The target is a bacterial Elp3/MiaA/NifB-like radical SAM core domain-containing protein.

Target sequence: MSDMVRYSKVTAKNQREIVLLKGRPCVWGRCAFCDYTLDNGEDEAAMVEFNRNVLRQITGEFGVLEVINSGSVFELPTQTLAELREIVQDKGIKKLFFEVYWCYRERLSEIEDYFQIPIIFKNGVETFDDDFRNRVLKKGTVFSGPEEVAQYFKSICLMVGIQGQSKEMIDRDMEYLQKYFEYGCVNMYVNNTTKIKEDPQLAAWFREKYAYLEADPKIEVLWNNTDFGVGEVLS

Starting minibinder: VEFVTVNQAIDLARSFGFTVDVDDEELNLVTPSGAWTAKGWIFPDDDDPDLDGVKFLIKHVATGERLLSAYDLDELRARFAEITR

Every structure here is computed, and every change in binding is a prediction rather than a measurement.

We begin with E26G in the binder's second strand, which is predicted to be harmful. The glutamate forms a salt bridge with the target's R135, although it also sits near the like charge of D131. With glycine, the model finds no reliable pose. Losing the bridge may be responsible, as may the extra flexibility glycine brings to a strand.

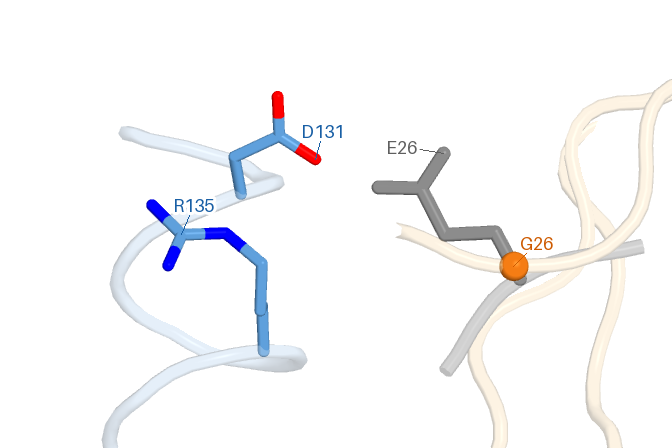
E26G beside the target's D131 and R135, with the old side chain gray, the new one orange and target residues blue, as in all the close-ups. Here and below, any dashes link polar atoms that lie close in one sampled model; the text counts only contacts that most of the models share.

V1R, at the binder's N-terminus, is predicted to be harmless. Valine rests against the target's V27 and C103, whereas arginine finds no lasting partner. Elsewhere, the binder's E2 takes up contact with V27 and its I42 gains a backbone hydrogen bond to K138, while its S69 loses a hydrogen bond to R105. These changes may cancel out, and the starting design remains the incumbent.

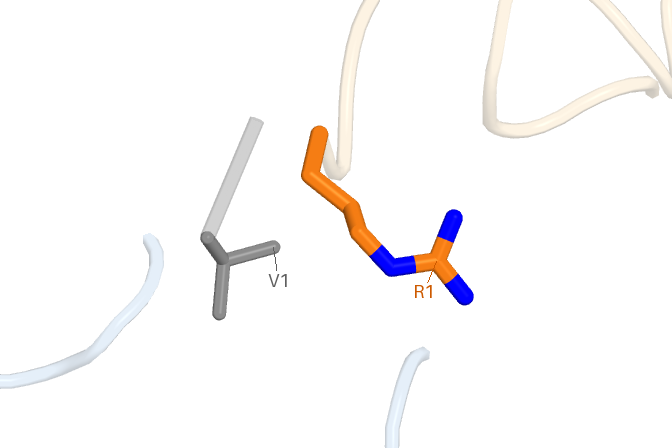
V1R, with the old binder laid onto the new pose and no target residue near enough to draw.

Two residues along, F3D leaves the modelled interaction about as strong as before. The binder gives up ring packing against the target's W28 and gains a salt bridge to R30. But R30 loses its bridge to the binder's D45 and its hydrogen bond to the F43 backbone, so the new charge pair looks like an exchange of partners. We keep phenylalanine.

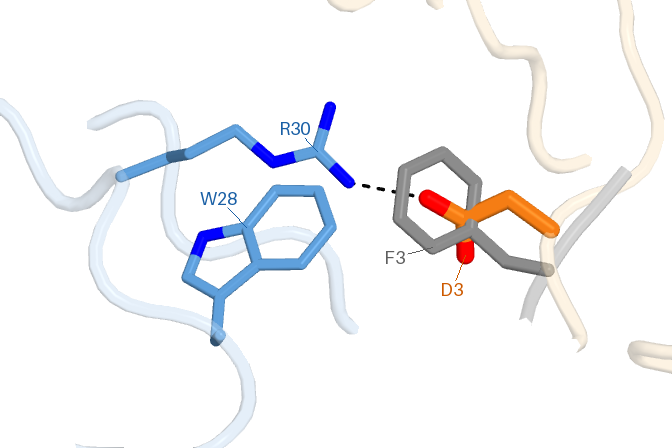
F3D with the target's W28 and R30.

F43Y, in the binder's third strand, is expected to reduce affinity sharply. The phenylalanine lies among the target's W28, N134, K138 and G140, and its backbone hydrogen-bonds to R30. Tyrosine adds only a hydroxyl, yet no dependable pose emerges. I infer a closely fitted site with little room for a polar tip.

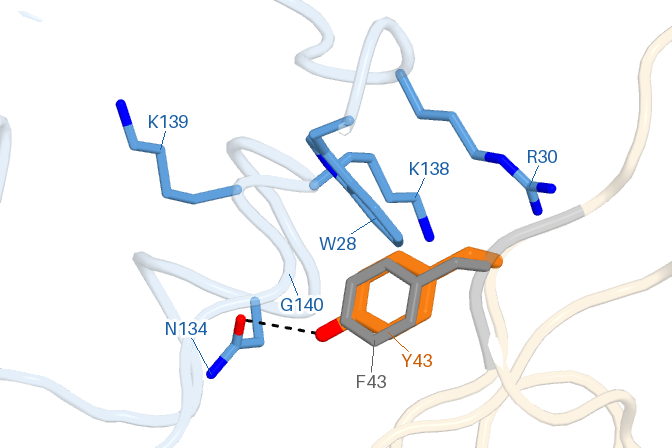
F43Y among the target's W28, R30, N134, K138, K139 and G140.

With F56V/L57R/S69H, the modelled interaction gets much weaker. In the incumbent's fourth strand, F56 only grazes the target's V142 while L57 packs against it. The binder's S69, in a loop, hydrogen-bonds to R105, E148 and the V142 backbone. The variant cannot be placed with confidence. A charge against valine or a ring in place of a small serine could each be costly, but we cannot separate the substitutions.

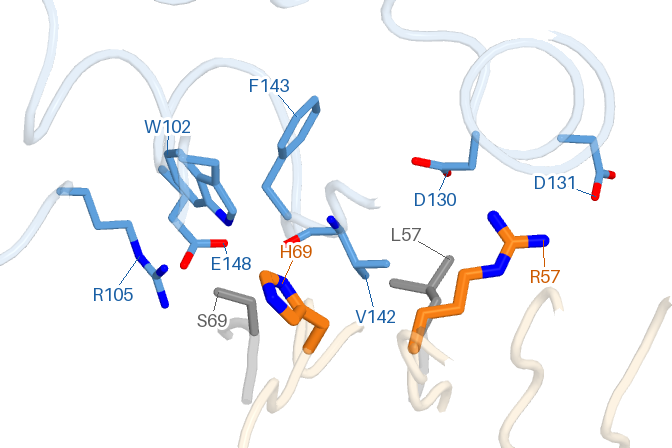
S69H and L57R, laid onto the earlier design's pose, near the target's W102, R105, D130, D131, V142, F143 and E148.

F3L is inferior to the incumbent by the score. Leucine still lies against the target's W28, but the binder loses the salt bridges from E26 to R135 and from D45 to R30, along with the hydrogen bond from S69 to R105. Since aspartate was tolerated here, the ring itself cannot be essential. The local contacts do not explain this result.

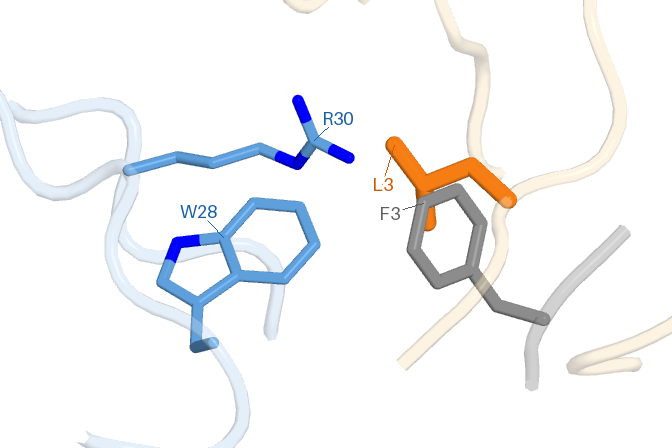
F3L with the target's W28 and R30.

V1I/F43L/R66A is expected to hurt a great deal. Isoleucine enlarges the valine beside the target's V27 and C103, and leucine removes the ring beside W28. Alanine removes a loop arginine that forms a salt bridge with the target's D130 and a hydrogen bond with the backbone of S144. No trustworthy pose results. Positions 43 and 66 are the natural suspects, though neither is tested alone in this variant.

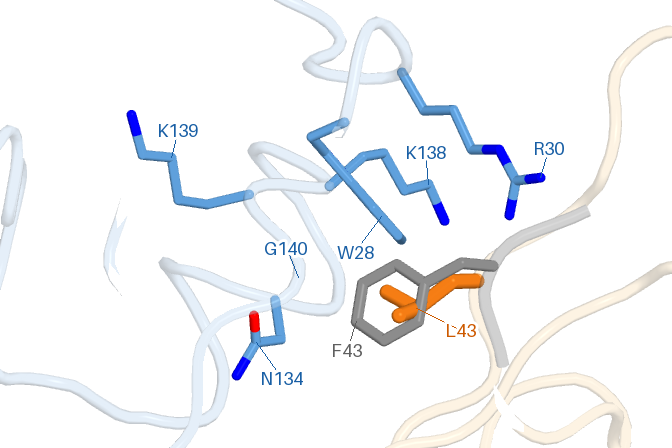
F43L among the target's W28, R30, N134, K138, K139 and G140.

L57Y is predicted to be very harmful. Leucine makes a nonpolar contact with the target's V142, and with tyrosine the model no longer settles on a convincing complex. This spot probably suits a compact aliphatic side chain better than a long ring with a polar end.

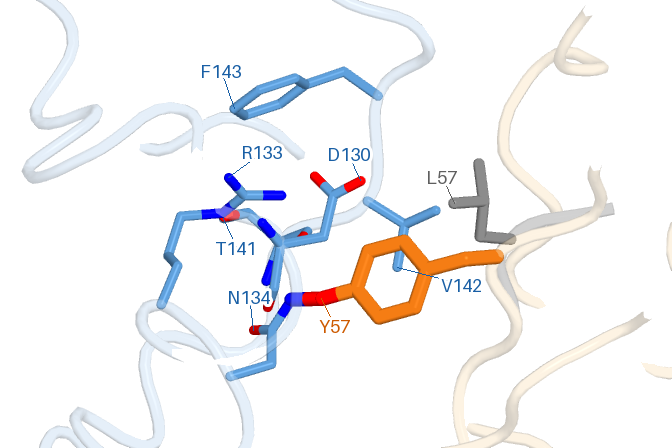
L57Y near the target's D130, R133, N134, T141, V142 and F143.

G53L, in the same strand, is expected to enhance affinity. Glycine hardly reaches the target's R30, whereas leucine packs against both R30 and W28. The binder's F3 also gains contact with V27, and its K55 a hydrogen bond to Y101. Leucine plausibly fills vacant space against the tryptophan ring and the arginine's hydrocarbon stem, and it may steady the strand too. This variant becomes the incumbent.

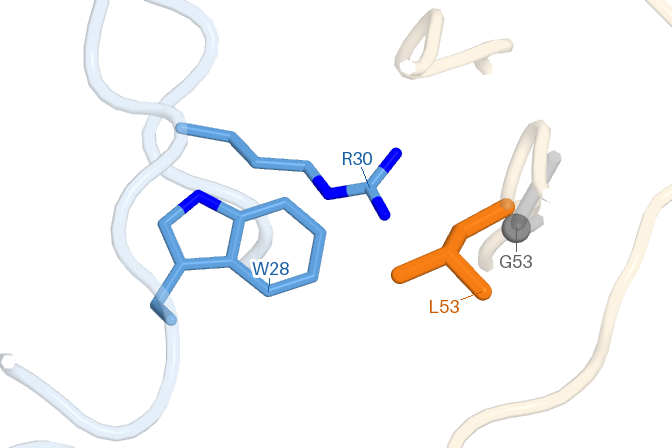
G53L with the target's W28 and R30.

On this new background, F43Y again makes the modelled interaction far weaker. The phenylalanine's place among the target's W28, N134, K138 and G140 once more gives way to an uncertain pose. Extra packing from the binder's L53 evidently does not make up for the hydroxyl.

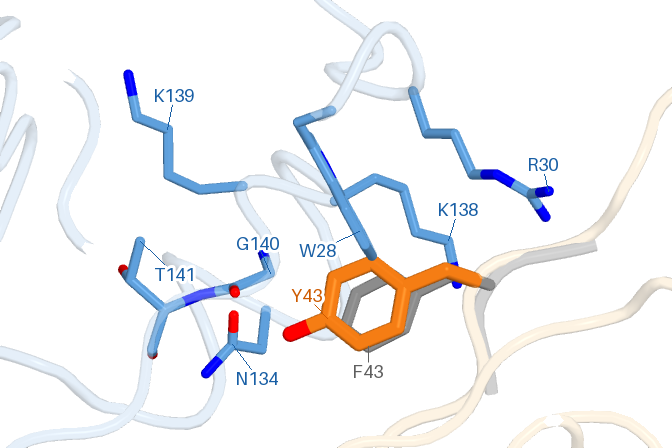
F43Y, laid onto the earlier design's pose, among the target's W28, R30, N134, K138, K139, G140 and T141.

E26Y/P44I/S69P is expected to reduce affinity. Tyrosine at 26 replaces the salt bridge to the target's R135 with hydrogen bonds to R135 and D131. Isoleucine at 44 preserves a backbone hydrogen bond to R30. Proline at 69 lies against V142 and F143 but gives up the serine's hydrogen bonds to W102 and the V142 backbone. Those lost polar interactions may matter, but the cost belongs to the set.

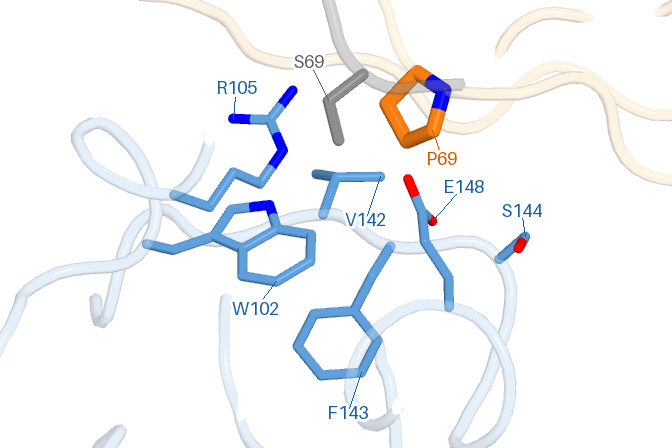
S69P near the target's W102, R105, V142, F143, S144 and E148.

W41Y, in the third strand, is predicted to be helpful. Tryptophan spreads across the target's D130, D131, N134, R135 and V142, and hydrogen-bonds to D131. Tyrosine keeps all of this except the packing on R135. The smaller ring may sit more comfortably on this largely polar surface, although the contacts show no obvious gain. The incumbent now carries G53L and W41Y.

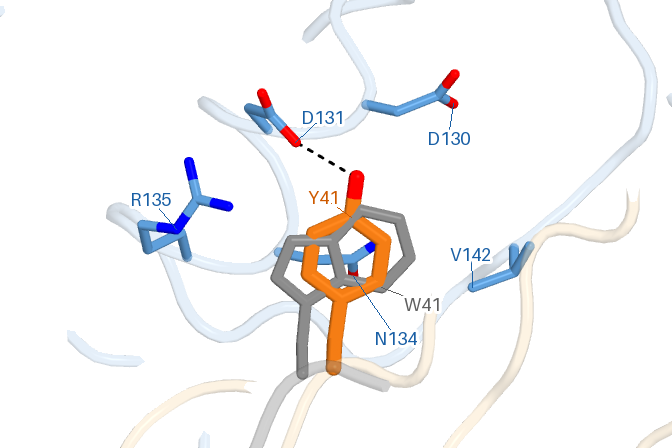
W41Y against the target's D130, D131, N134, R135 and V142.

F43M is far inferior by the score. Methionine touches the same target residues, W28, N134, K138 and G140, and retains the backbone hydrogen bond to R30. Elsewhere, the binder's K55 loses its hydrogen bond to Y101, but the contacts hardly account for so large a drop. Taken with the tyrosine and leucine variants, this suggests the site wants phenylalanine's particular flat, nonpolar shape.

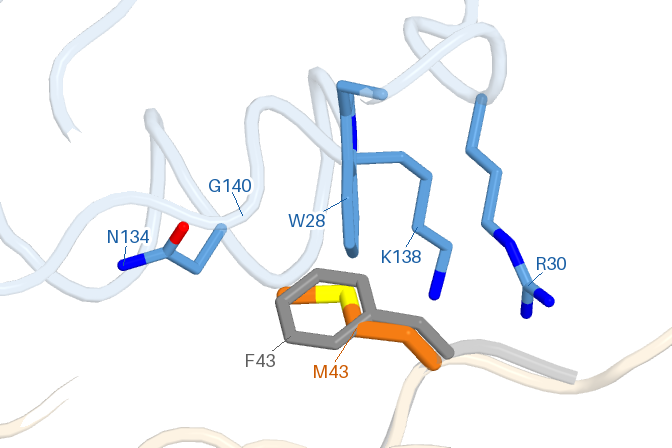
F43M among the target's W28, R30, N134, K138 and G140.

The modelled interaction gets weaker with L57H. Like leucine in the incumbent, histidine packs against the target's D130 and V142, and it even adds a hydrogen bond to D130. That bond may not repay the cost of burying a polar ring beside valine. The tyrosine and arginine variants are consistent with the same preference for a nonpolar side chain.

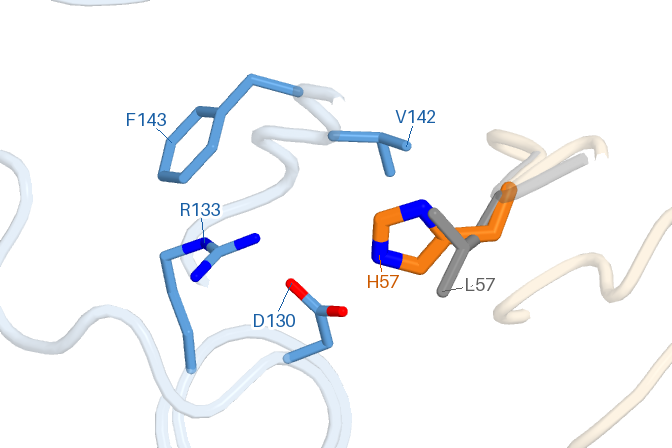
L57H near the target's D130, R133, V142 and F143.

R66N is expected to hurt. Asparagine still touches the target's S144, but loses the hydrogen bond to its backbone and the salt bridge to D130. The binder's S69 also loses its backbone hydrogen bond to E148. Arginine's reach and positive charge seem to be what this position needs, and alanine lacked both as well.

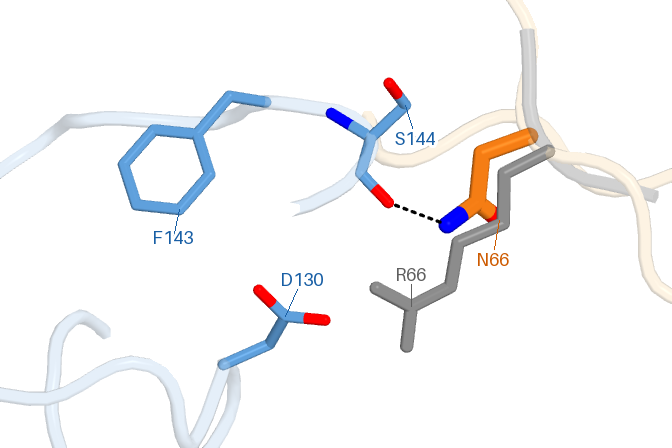
R66N with the target's D130, F143 and S144.

E25Q, in a binder loop, is expected to make little difference to affinity. Glutamate packs against the target's R135 and forms a salt bridge with it, while glutamine hydrogen-bonds to K138 instead. One polar contact apparently stands in for another, perhaps because the neighboring E26 can still pair with R135. The incumbent stays.

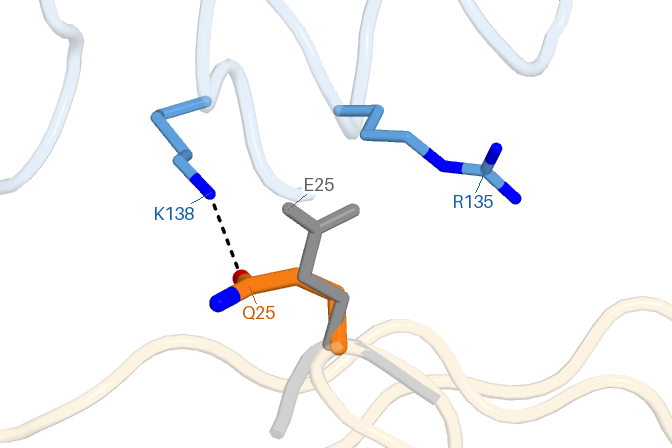
E25Q with the target's R135 and K138.

Y41S/S69E/Y71L is predicted to be harmful. Serine at 41 only brushes the target's N134, abandoning the ring's broad packing and its hydrogen bond to D131. Glutamate at 69 gains a salt bridge to R105 but no longer hydrogen-bonds to E148, and leucine at 71 comes to rest on C103. The binder's E26 also loses its bridge to R135. Removing the ring at 41 is a plausible cause, though this variant does not isolate it.

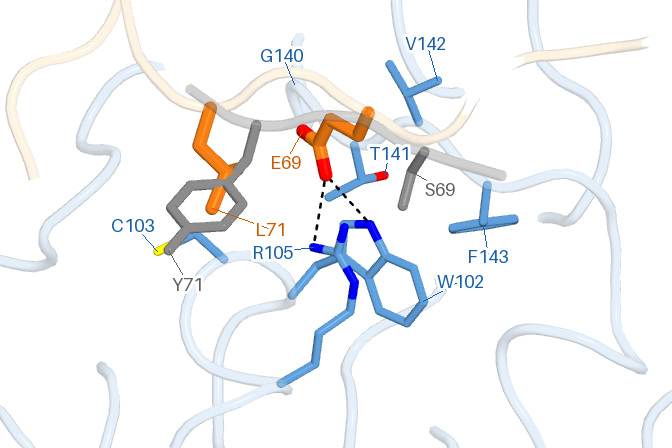
S69E and Y71L near the target's W102, C103, R105, G140, T141, V142 and F143.

P44E/L67A/Y71E, all in binder loops, is superior by the score. Position 44 keeps its backbone hydrogen bond to the target's R30, and position 67 remains only marginally in touch with S144. At 71, a tyrosine that scarcely meets C103 and R105 becomes a glutamate packed against W102 and C103. Hydrogen bonds are lost from the binder's K55 to Y101 and from the S69 side chain to E148. The new packing may help, as may added negative charge near the target's arginines, but no single substitution can take the credit. All three are carried forward.

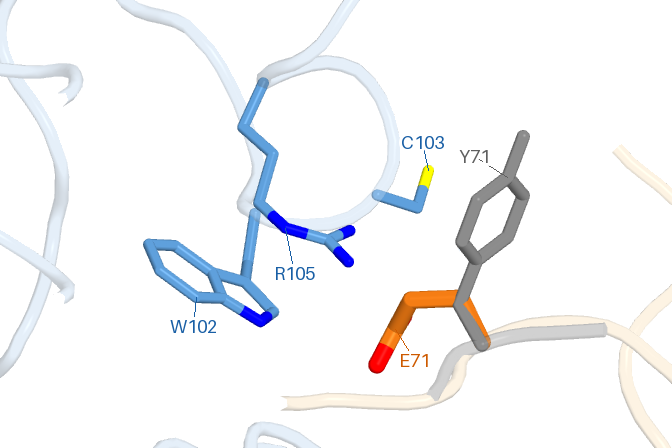
Y71E with the target's W102, C103 and R105.

That variant is the best design overall. It carries W41Y/P44E/G53L/L67A/Y71E, has a confidently modelled interface, and is predicted to bind far better than the starting design.

Final minibinder: VEFVTVNQAIDLARSFGFTVDVDDEELNLVTPSGAWTAKGYIFEDDDDPDLDLVKFLIKHVATGERALSAEDLDELRARFAEITR

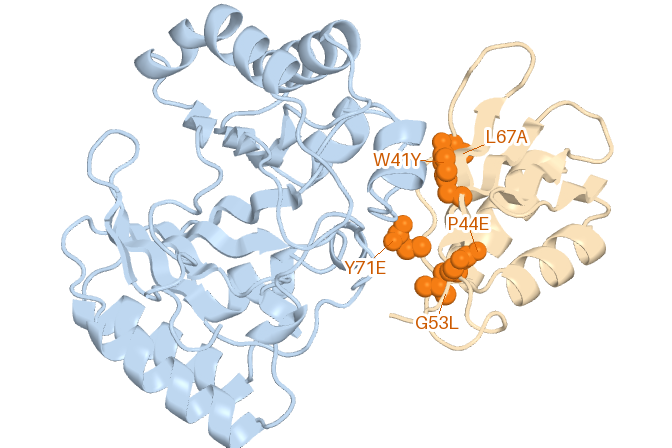
The final complex, with the target pale blue, the binder pale orange and the side chains that differ from the start as orange spheres.

So what does this target want? The predictions favor a core of well-fitted side chains on the binder's third and fourth strands. That means phenylalanine at 43 among the target's W28, N134, K138 and G140, leucine at 53 against W28 and R30, and leucine at 57 against V142. At 41, they favor an aromatic ring that can hydrogen-bond to D131, with tyrosine ahead of tryptophan.

Around that core, the predictions favor complementary charges: the binder's R66 facing the target's D130, and its E26 facing R135. The final model also pairs the binder's K39, D45 and E75 with the target's D131, R30 and R105, respectively, though those positions were never varied. A small hydrogen-bonding serine at 69 looks worth keeping, and glutamates at 44 and 71 with alanine at 67 are favored together, but that evidence comes only from combined substitutions. Positions 1 and 25 appear more forgiving.

The predictions argue against replacing the binder's F43 even with a close relative, putting polar or aromatic side chains at 57, shortening R66, or placing glycine at 26 or leucine at 3. A new hydrogen bond or salt bridge is not enough by itself to improve predicted binding, and the fit of the core seems to matter more.